# A nanobody against a fungal stress-response A/B barrel domain

The surface under review runs along a helix, through the loop that follows it and onto a strand. It belongs to a stress-response A/B barrel domain-containing protein from Dikarya, and the binder is a 120-residue nanobody. All structures and changes in binding described here are computational predictions rather than experimental observations.

Target sequence: MSILHIVMFQFKPSISTTQIHNICTNMLSLSQKCLHPESQQPYVKSYGGGKDTSPEGLQGGLTHAFISEFQSEEDRTYYLQRDPAHLAFVASLDGVVEQVRVMDFESGKF

Starting nanobody: QVQLQESGGGLVQPGGSLRLSCTASESISSLSIIGWYRQISGKERELVARILKVLNRIDYSDSVKGRFTITRDNTKNTVYLQMNSLKRGDTAVYYCNAFRLRNGIYSDIWGQGTQVTVSS

In silico complex, binder last:
């Protein structure tokens, strides 16, 4: 059972383009920095992320999106609650983001 | 360096209530993530409740939802855990925990813990 994890950001207007780039690079780096507590191997798969280019105008103010995948609910629970690389990243967003949206799903389950 | 001091633990009967307090040595408004974990004897520490300031979100573990409430009082520099309808399974050492990133330095800060015992 795998779980797709979508995260979207809107950054505060005061945040520079360089700072946004660094935050996005750090978000992508989590796939390498987040290590499973037992195997000490990466356990979060990244499908990348980037700045929105949709012409439809349905973004609701969000500007950047990232897609990750967990192989189990246990891996997601560890990521969200205990993983030090992930928690440090979350702490680094203080004062930086205007909004965050997150959706998790299993493909084909409605 | 930030220090966290817990208080309010003790012995309580099933169905009773306790309020835990966690006072920080500096302003809790500067702490990006602050909350409570517990360690039930023979188990790993598990999340109970936490405030994620940057996400404007409060997380509760499923086992405590509807019974426990986390709040913060920035003027008293304190985070509270109100524990209602306590069960024998809530017996644990409860730890205050905070995460801070300042000047590029990540800090994972733990209190010393306070014992909560639910017994008749």
């Amino acid at each position: 059972m795998s779980i797709l994890h979508i995260v979207m950001f809107q950054f505060k207007p005061s945040i520079s383009t360089t700072q946004i780039h660094n935050i996005c690079t750090n978000m992508l780096s989590l796939s390498q920095k987040c290590l499973h507590p037992e195997s000490q191997q990466p356990y979060v798969k990244s499908y990348g992320g980037g700045k929105d280019t949709s012409p439809e105008g349905l973004q609701g103010g969000l500007t950047h999106a990232f897609i990750s995948e967990f192989q189990s609910e246990e891996d997601r629970t560890y990521y969200l609650q205990r993983d030090p690389a992930h928690l440090a990243f979350v702490a680094s967003l203080d004062g930086v983001v205007e909004q965050v949206r997150v959706m998790d799903f299993e493909s084909g389950k409605f | 360096q930030v220090q966290l001091q817990e208080s309010g633990g003790g012995l309580v009967q099933p169905g009773g209530s306790l309020r835990l307090s966690c006072t920080a040595s500096e302003s809790i408004s500067s702490l990006s993530i602050i909350g409570w974990y517990r360690q039930i004897s023979g188990k790993e520490r598990e999340l109970v409740a936490r405030i994620l300031k940057v996400l404007n979100r409060i997380d509760y573990s499923d086992s405590v939802k509807g019974r426990f409430t986390i709040t913060r009082d920035n003027t008293k520099n304190t985070v509270y855990l109100q524990m209602n309808s306590l069960k024998r399974g809530d017996t644990a050492v409860y730890y205050c925990n905070a995460f801070r990133l300042r000047n590029g330095i990540y800090s994972d800060i733990w209190g010393q813990g306070t014992q909560v015992t639910v017994s008749s």

Residues are numbered sequentially along each chain, with no antibody numbering scheme. Each candidate is made from the incumbent, the best design so far, and compared with it.

## CDR loops along the helix

The first candidate combines N56G in the binder's CDR2 with L101Y in CDR3. The starting design has no reliably predicted pose, so neither old residue has contacts to report. The candidate scores about level with it and is not kept. Tyr101 rests against the target's Ala91 and Ser92, while Gly56 makes no consistent contact.

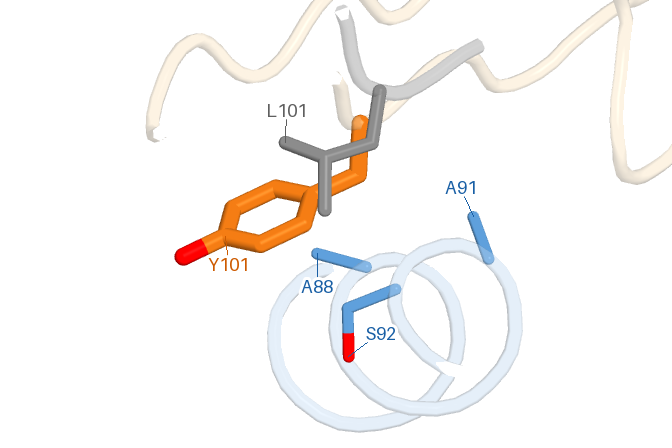
L101Y is shown near Ala88, Ala91 and Ser92, with the old side chain gray, the new one orange and target residues blue. In every panel, a dashed line is a polar contact in that particular model; only those that persist from model to model count as bonds in the text.

F99L replaces an aromatic ring in CDR3 with a smaller aliphatic side chain, again with no known contacts for the old residue. The score is essentially unchanged and the starting design stays. The pose remains uncertain, so the comparison says little about this position.

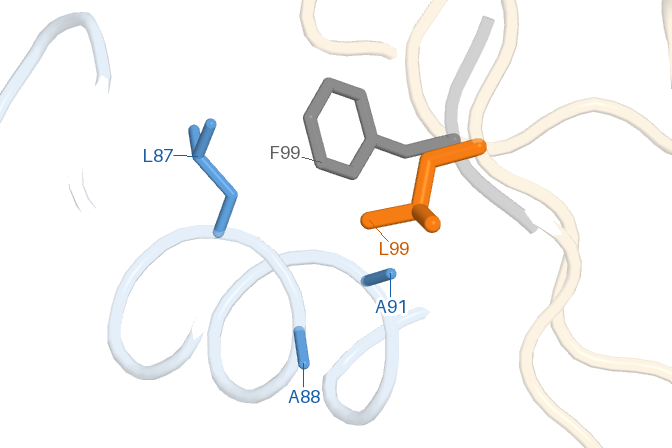
F99L is shown with the target's Leu87, Ala88 and Ala91.

N56G returns alongside Y106I in CDR3, and neither Asn56 nor Tyr106 has an established partner. This candidate scores far above the starting design and becomes the incumbent. It has a defined pose, with Ile106 against the target's Ala88 and Gly56 making no steady contact. A compact nonpolar side chain may suit the alanine better than tyrosine does, and glycine may let CDR2 bend more favorably. N56G brought no gain when paired with L101Y, but neither mutation is tested alone, so the credit belongs to the pair.

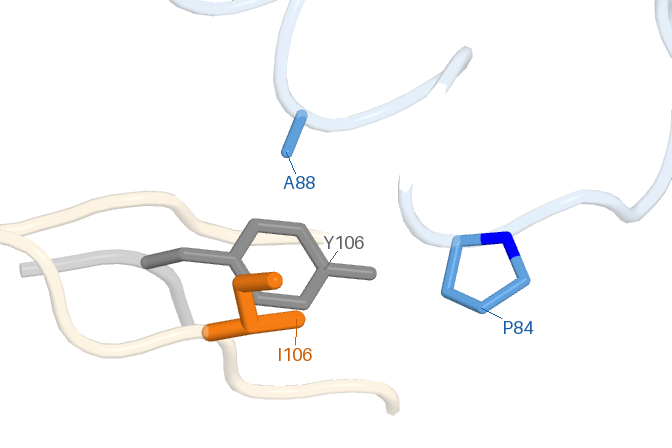
Y106I is shown beside the target's Pro84 and Ala88.

In CDR1, S32D puts a negative charge in place of a serine that lies against the target's Ala91. It scores above the incumbent and is carried forward with N56G and Y106I. Asp32 still touches Ala91. Meanwhile the binder's Lys53 loses its salt bridge to the target's Asp94, and Leu101 loses contact with Ala91 and Ser92. These changes do not explain the gain, which may come from an effect on loop shape or local charge.

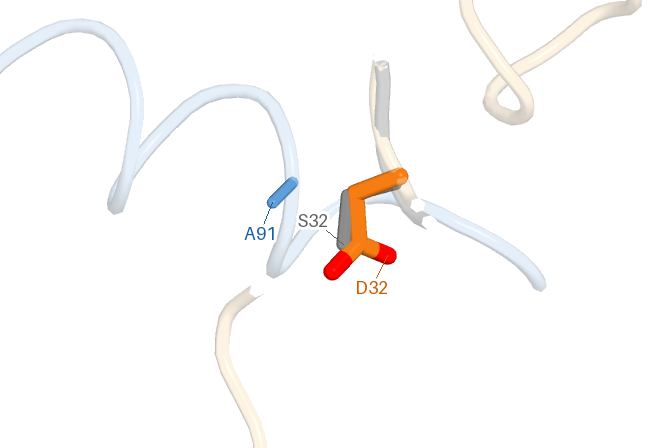
S32D is shown next to the target's Ala91.

## Arg82 and the middle of the helix

Two CDR3 mutations come together in I106S and D108N. Ile106 sits on the target's Ala88, and Asp108 only grazes Arg82. The result is roughly a tie, and the incumbent stands. Neither new residue holds a steady contact. The binder's Glu44 gains a salt bridge to Arg82 and Leu101 reaches Ala91 and Ser92, while Ile33 leaves Leu87 and both Tyr37 and Trp110 stop packing against Arg82. Gains and losses may offset each other, and the isoleucine contact at 106 appears dispensable in this combination.

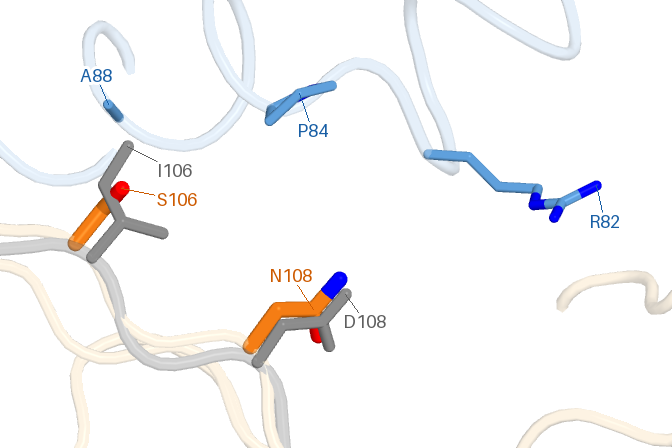
I106S and D108N are shown with the target's Arg82, Pro84 and Ala88.

V54W and F99W introduce tryptophan into both CDR2 and CDR3. Val54 lies against the target's Leu93 and Asp94, while Phe99 covers Pro84, Leu87 and Ala88. The candidate scores far below the incumbent and has no dependable pose. Crowding by the large rings is plausible, though either mutation or both could be responsible.

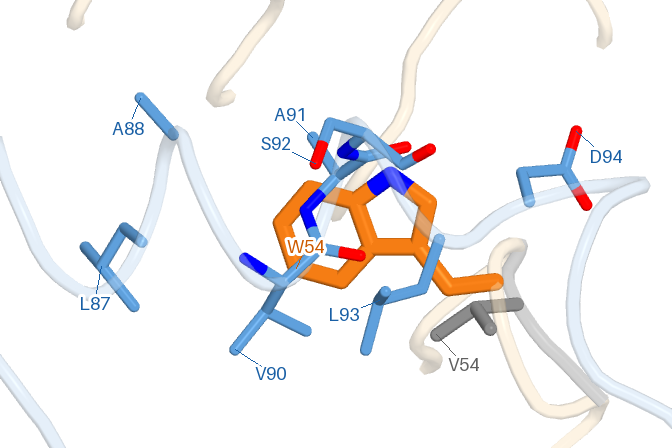
V54W is overlaid on the earlier design's pose, near the target's Leu87, Ala88 and Val90 through Asp94.

D108R reverses the charge of the binder aspartate that brushes the target's Arg82. Its score falls far below the incumbent's. Arg108 packs against Arg82 and hydrogen bonds to its backbone, Glu44 forms a salt bridge with Arg82, and Leu101 reaches Ala91. Tyr37 and Trp110 lose their packing on Arg82, but they also did so in the candidate with neutral Asn108, at no net cost. The likelier problem is placing a long, positive side chain against another arginine.

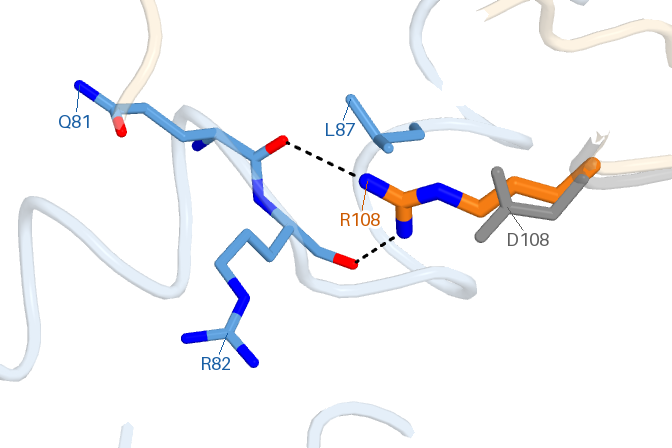
D108R is shown with the target's Gln81, Arg82 and Leu87.

L101P places proline in CDR3, where Leu101 contacts the target's Ala88. This one scores far below the incumbent, and no reliable pose is found. Proline restricts the backbone and removes an amide hydrogen, so it may distort the loop that also presents Phe99.

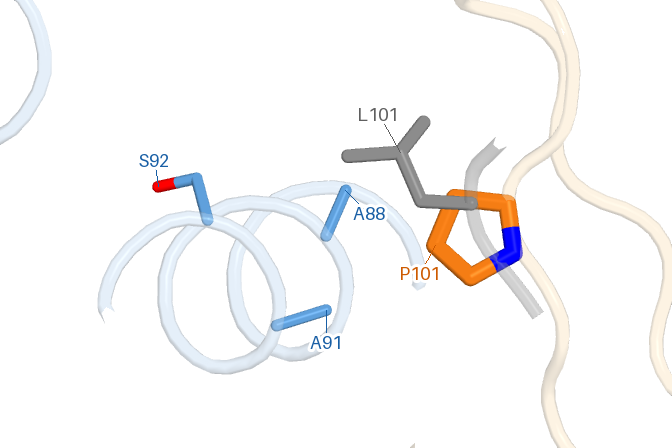
L101P is overlaid on the earlier design's pose, beside the target's Ala88, Ala91 and Ser92.

D32E lengthens the binder acid resting on Ala91, and F99Y adds a hydroxyl to the ring covering Pro84, Leu87 and Ala88. Together they score far below the incumbent. Glu32 keeps the Ala91 contact. Tyr99 retains Leu87 but exchanges Pro84 and Ala88 for packing and a hydrogen bond with Arg82. Tyr37 also gains a hydrogen bond to Arg82 and Lys53 regains its salt bridge to Asp94, while the binder's Leu47 loses its backbone hydrogen bond to Gln81. The hydroxyl may draw the ring off its nonpolar patch, although a cost from Glu32 cannot be excluded.

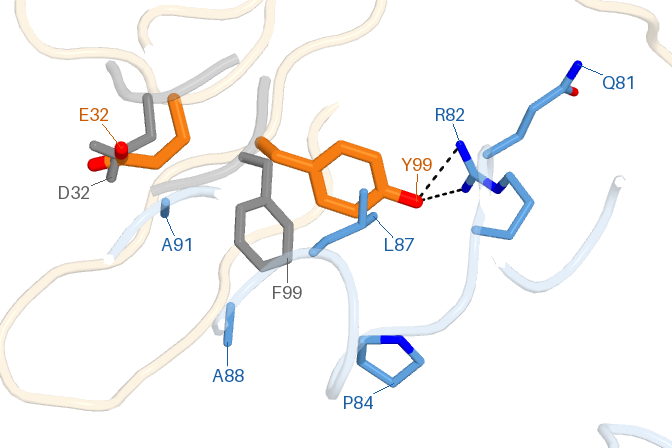
F99Y and D32E are shown with the target's Gln81, Arg82, Pro84, Leu87, Ala88 and Ala91.

F99V alone shrinks the side chain that spans the target's Pro84, Leu87 and Ala88. It scores below the incumbent. Of those residues Val99 reaches only Leu87, and the Ile33 contact with Leu87 and the Leu47 hydrogen bond to Gln81 both disappear. New contacts from Tyr37 to Arg82, Lys53 to Asp94 and Leu101 to Ala91 evidently do not compensate. Valine probably covers too little of the helix.

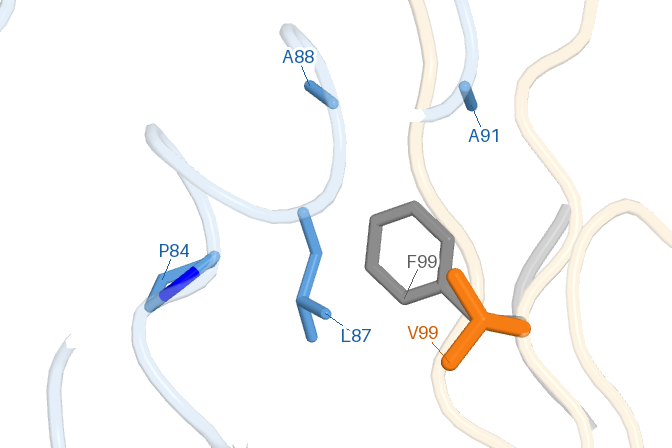
F99V is shown against the target's Pro84, Leu87, Ala88 and Ala91.

## Both sides of the helix and the adjoining strand

The next pair is L52E in CDR2 and I106L in CDR3. Leu52 makes only glancing contact with the target's Val90, and Ile106 rests on Ala88. The candidate lands far below the incumbent, with an uncertain pose. Because position 106 accepted serine in another pair, a new charge near the nonpolar Val90 is the stronger suspect, but the two effects are not separated.

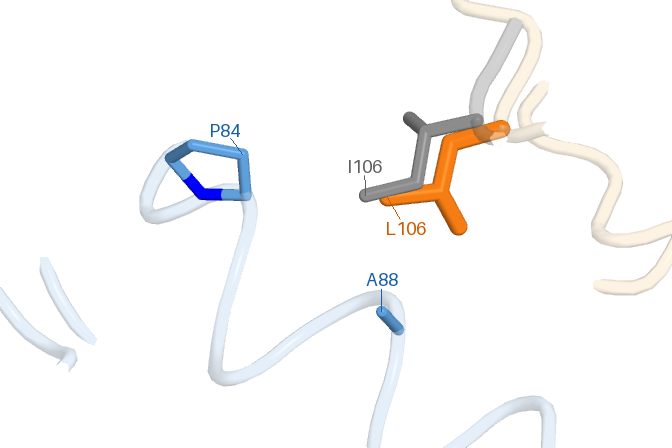
I106L is shown beside the target's Pro84 and Ala88.

N103D adds a charge at a CDR3 asparagine that has no regular contact with the target. It scores on a par with the incumbent and is not adopted. Asp103 also stays clear of the target, which probably explains the tolerance.

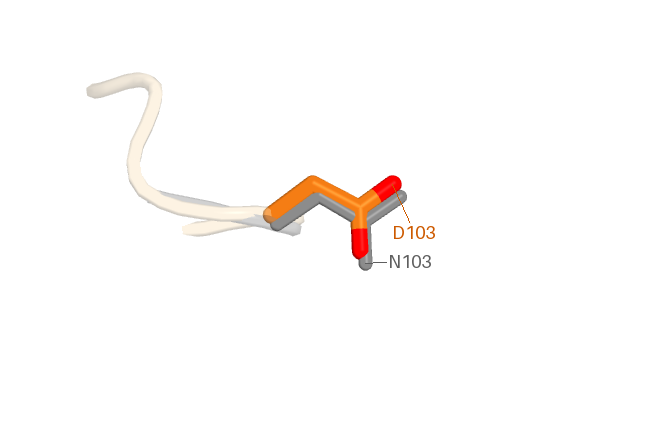
N103D is shown with no target residue close enough to be drawn.

F99L is now tried in the incumbent, where Phe99 lies across the target's Pro84, Leu87 and Ala88. This time it scores far below. Leu99 keeps only Leu87, and Trp110 loses Arg82, although Leu101 gains Ala91 and Ser92. Like valine, leucine seems unable to replace the broad, flat ring, though the contacts do not show why it fares worse than valine. The earlier tie probably reflects a starting design with no settled interface to lose.

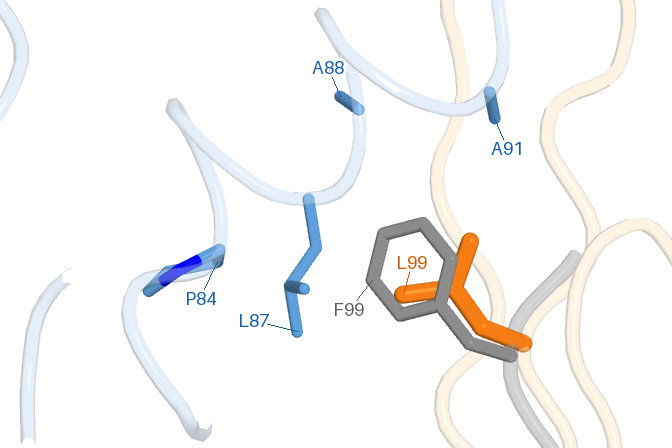
F99L is shown against the target's Pro84, Leu87, Ala88 and Ala91.

V54D puts an acid in place of the CDR2 valine that packs against the target's Leu93 and Asp94. The score drops far below the incumbent's, and the pose is no longer well defined. Aspartate likely both gives up nonpolar contact with Leu93 and repels Asp94.

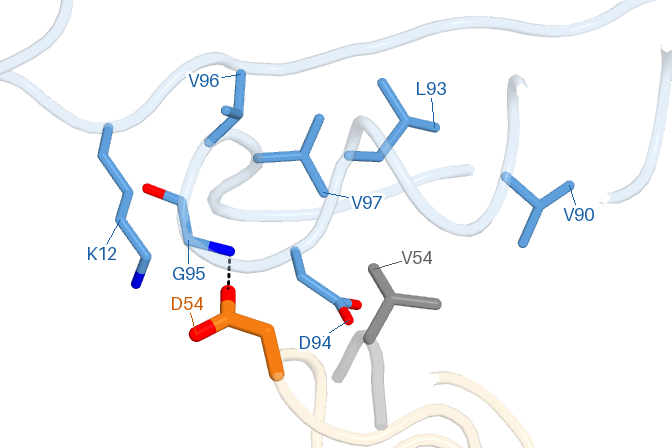
V54D is shown with the target's Lys12, Val90 and Leu93 through Val97.

V54M comes with F99V, altering both the valine on Leu93 and Asp94 and the phenylalanine on Pro84, Leu87 and Ala88. The pair scores far below the incumbent and yields no trustworthy pose. F99V alone cost less and kept a pose, so methionine appears to add damage, at least in this combination. Together with the tryptophan and aspartate results, this suggests that position 54 needs to be compact as well as nonpolar.

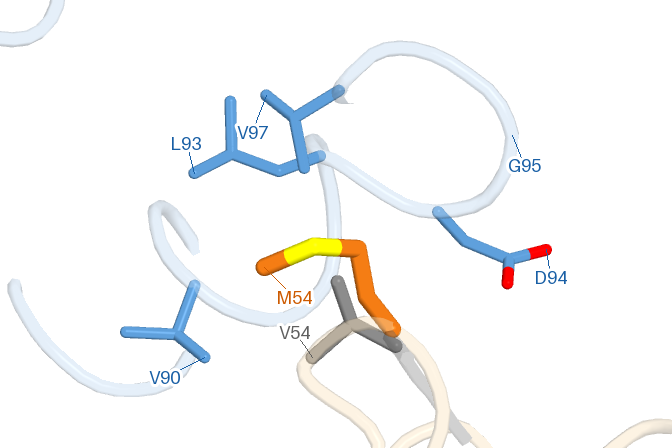
V54M is shown near the target's Val90, Leu93, Asp94, Gly95 and Val97.

I33M gives CDR1 a longer, more flexible side chain where Ile33 touches the target's Leu87. The two designs score about the same, so the incumbent is retained. Met33 reaches Val90 as well as Leu87, but the binder's Leu55 loses Gln99 and Trp110 loses Arg82. The extra reach may simply be traded against packing elsewhere.

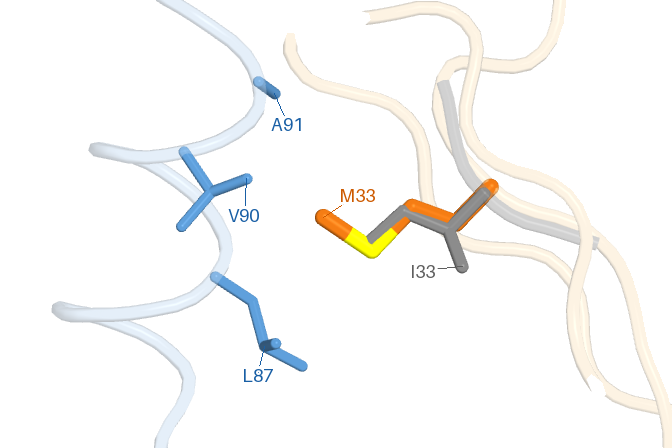
I33M is shown with the target's Leu87, Val90 and Ala91.

D32L removes the charge from the CDR1 residue on the target's Ala91. It is paired with L55I in CDR2, where Leu55 lies along Val97, Gln99 and Val100. The candidate scores far below the incumbent and cannot be placed with confidence. Leucine may be ill-suited to a position that favored aspartate over serine, or isoleucine's branching near the backbone may spoil the fit to the strand.

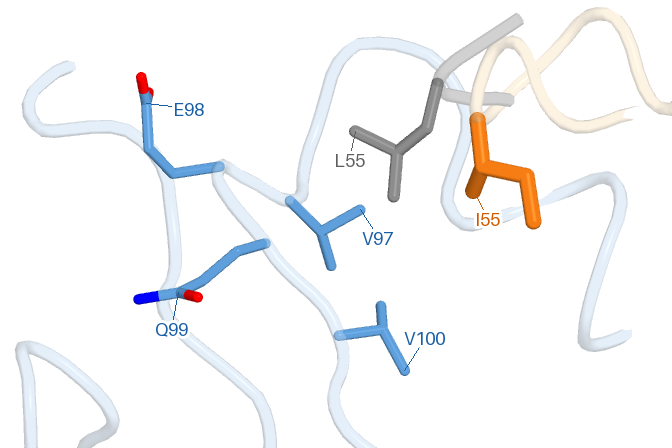
L55I is overlaid on the earlier design's pose, alongside the target's Val97, Glu98, Gln99 and Val100.

I33T makes the binder residue on Leu87 smaller and more polar, while K53R changes the lysine that packs against Asp94. These score far below the incumbent, again without a settled pose. Threonine may cover Leu87 poorly, or arginine's broader tip may not fit despite its unchanged charge. Neither is tested alone.

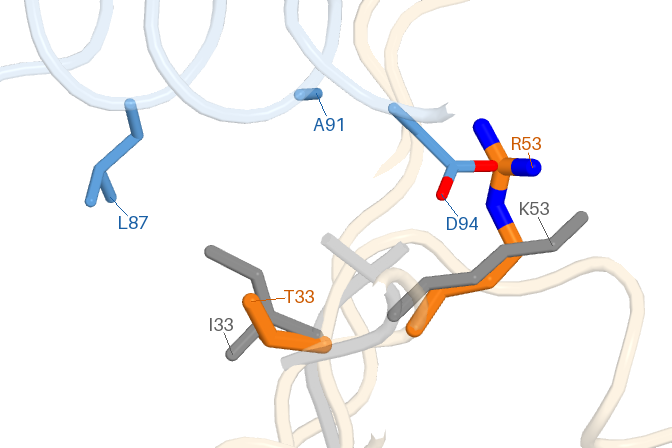
K53R and I33T are overlaid on the earlier design's pose, with the target's Leu87, Ala91 and Asp94.

## The whole interface

The best design carries S32D, N56G and Y106I. It scores far above the starting nanobody and has a confidently predicted interface.

Final nanobody: QVQLQESGGGLVQPGGSLRLSCTASESISSLDIIGWYRQISGKERELVARILKVLGRIDYSDSVKGRFTITRDNTKNTVYLQMNSLKRGDTAVYYCNAFRLRNGIISDIWGQGTQVTVSS

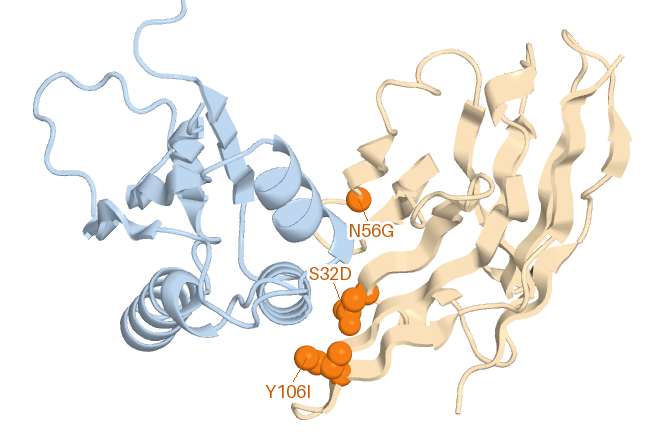
The whole final complex is shown with the target pale blue, the binder pale orange and the side chains that differ from the start as orange spheres.

The predictions favor close nonpolar coverage of the target's helix. Phe99 spans Pro84, Leu87 and Ala88, and no replacement tried in the posed interface matches it. Beside it, Ile33 covers Leu87, with methionine an equal alternative, while Leu101 and Ile106 meet Ala88. Aspartate is preferred to serine at position 32, over Ala91. In CDR2, the predictions favor a compact, nonpolar Val54 against Leu93 and Asp94. Lys53 on Asp94, Leu55 along the strand and nonpolar Leu52 are worth keeping, though each was changed only in a pair. Gly56 makes no steady contact but belongs to the pair that brought the large gain.

At the other end of the site, the modelled complex has the binder's Arg50 hydrogen bonded to the backbone of Leu80, Tyr37 and Leu47 hydrogen bonded to Gln81, and Tyr37 and Trp110 packed against Arg82. These binder residues remain untested, as does Glu44, which sits near the like charge of the target's Glu38.

The predictions argue against an acid or a bulky side chain at 54, a smaller aliphatic residue at 99, proline at 101 and arginine at 108. Added hydrogen bonds and salt bridges appear in several candidates that score below the incumbent, so the computed preference is for keeping the fit along the helix over adding polar contacts around it.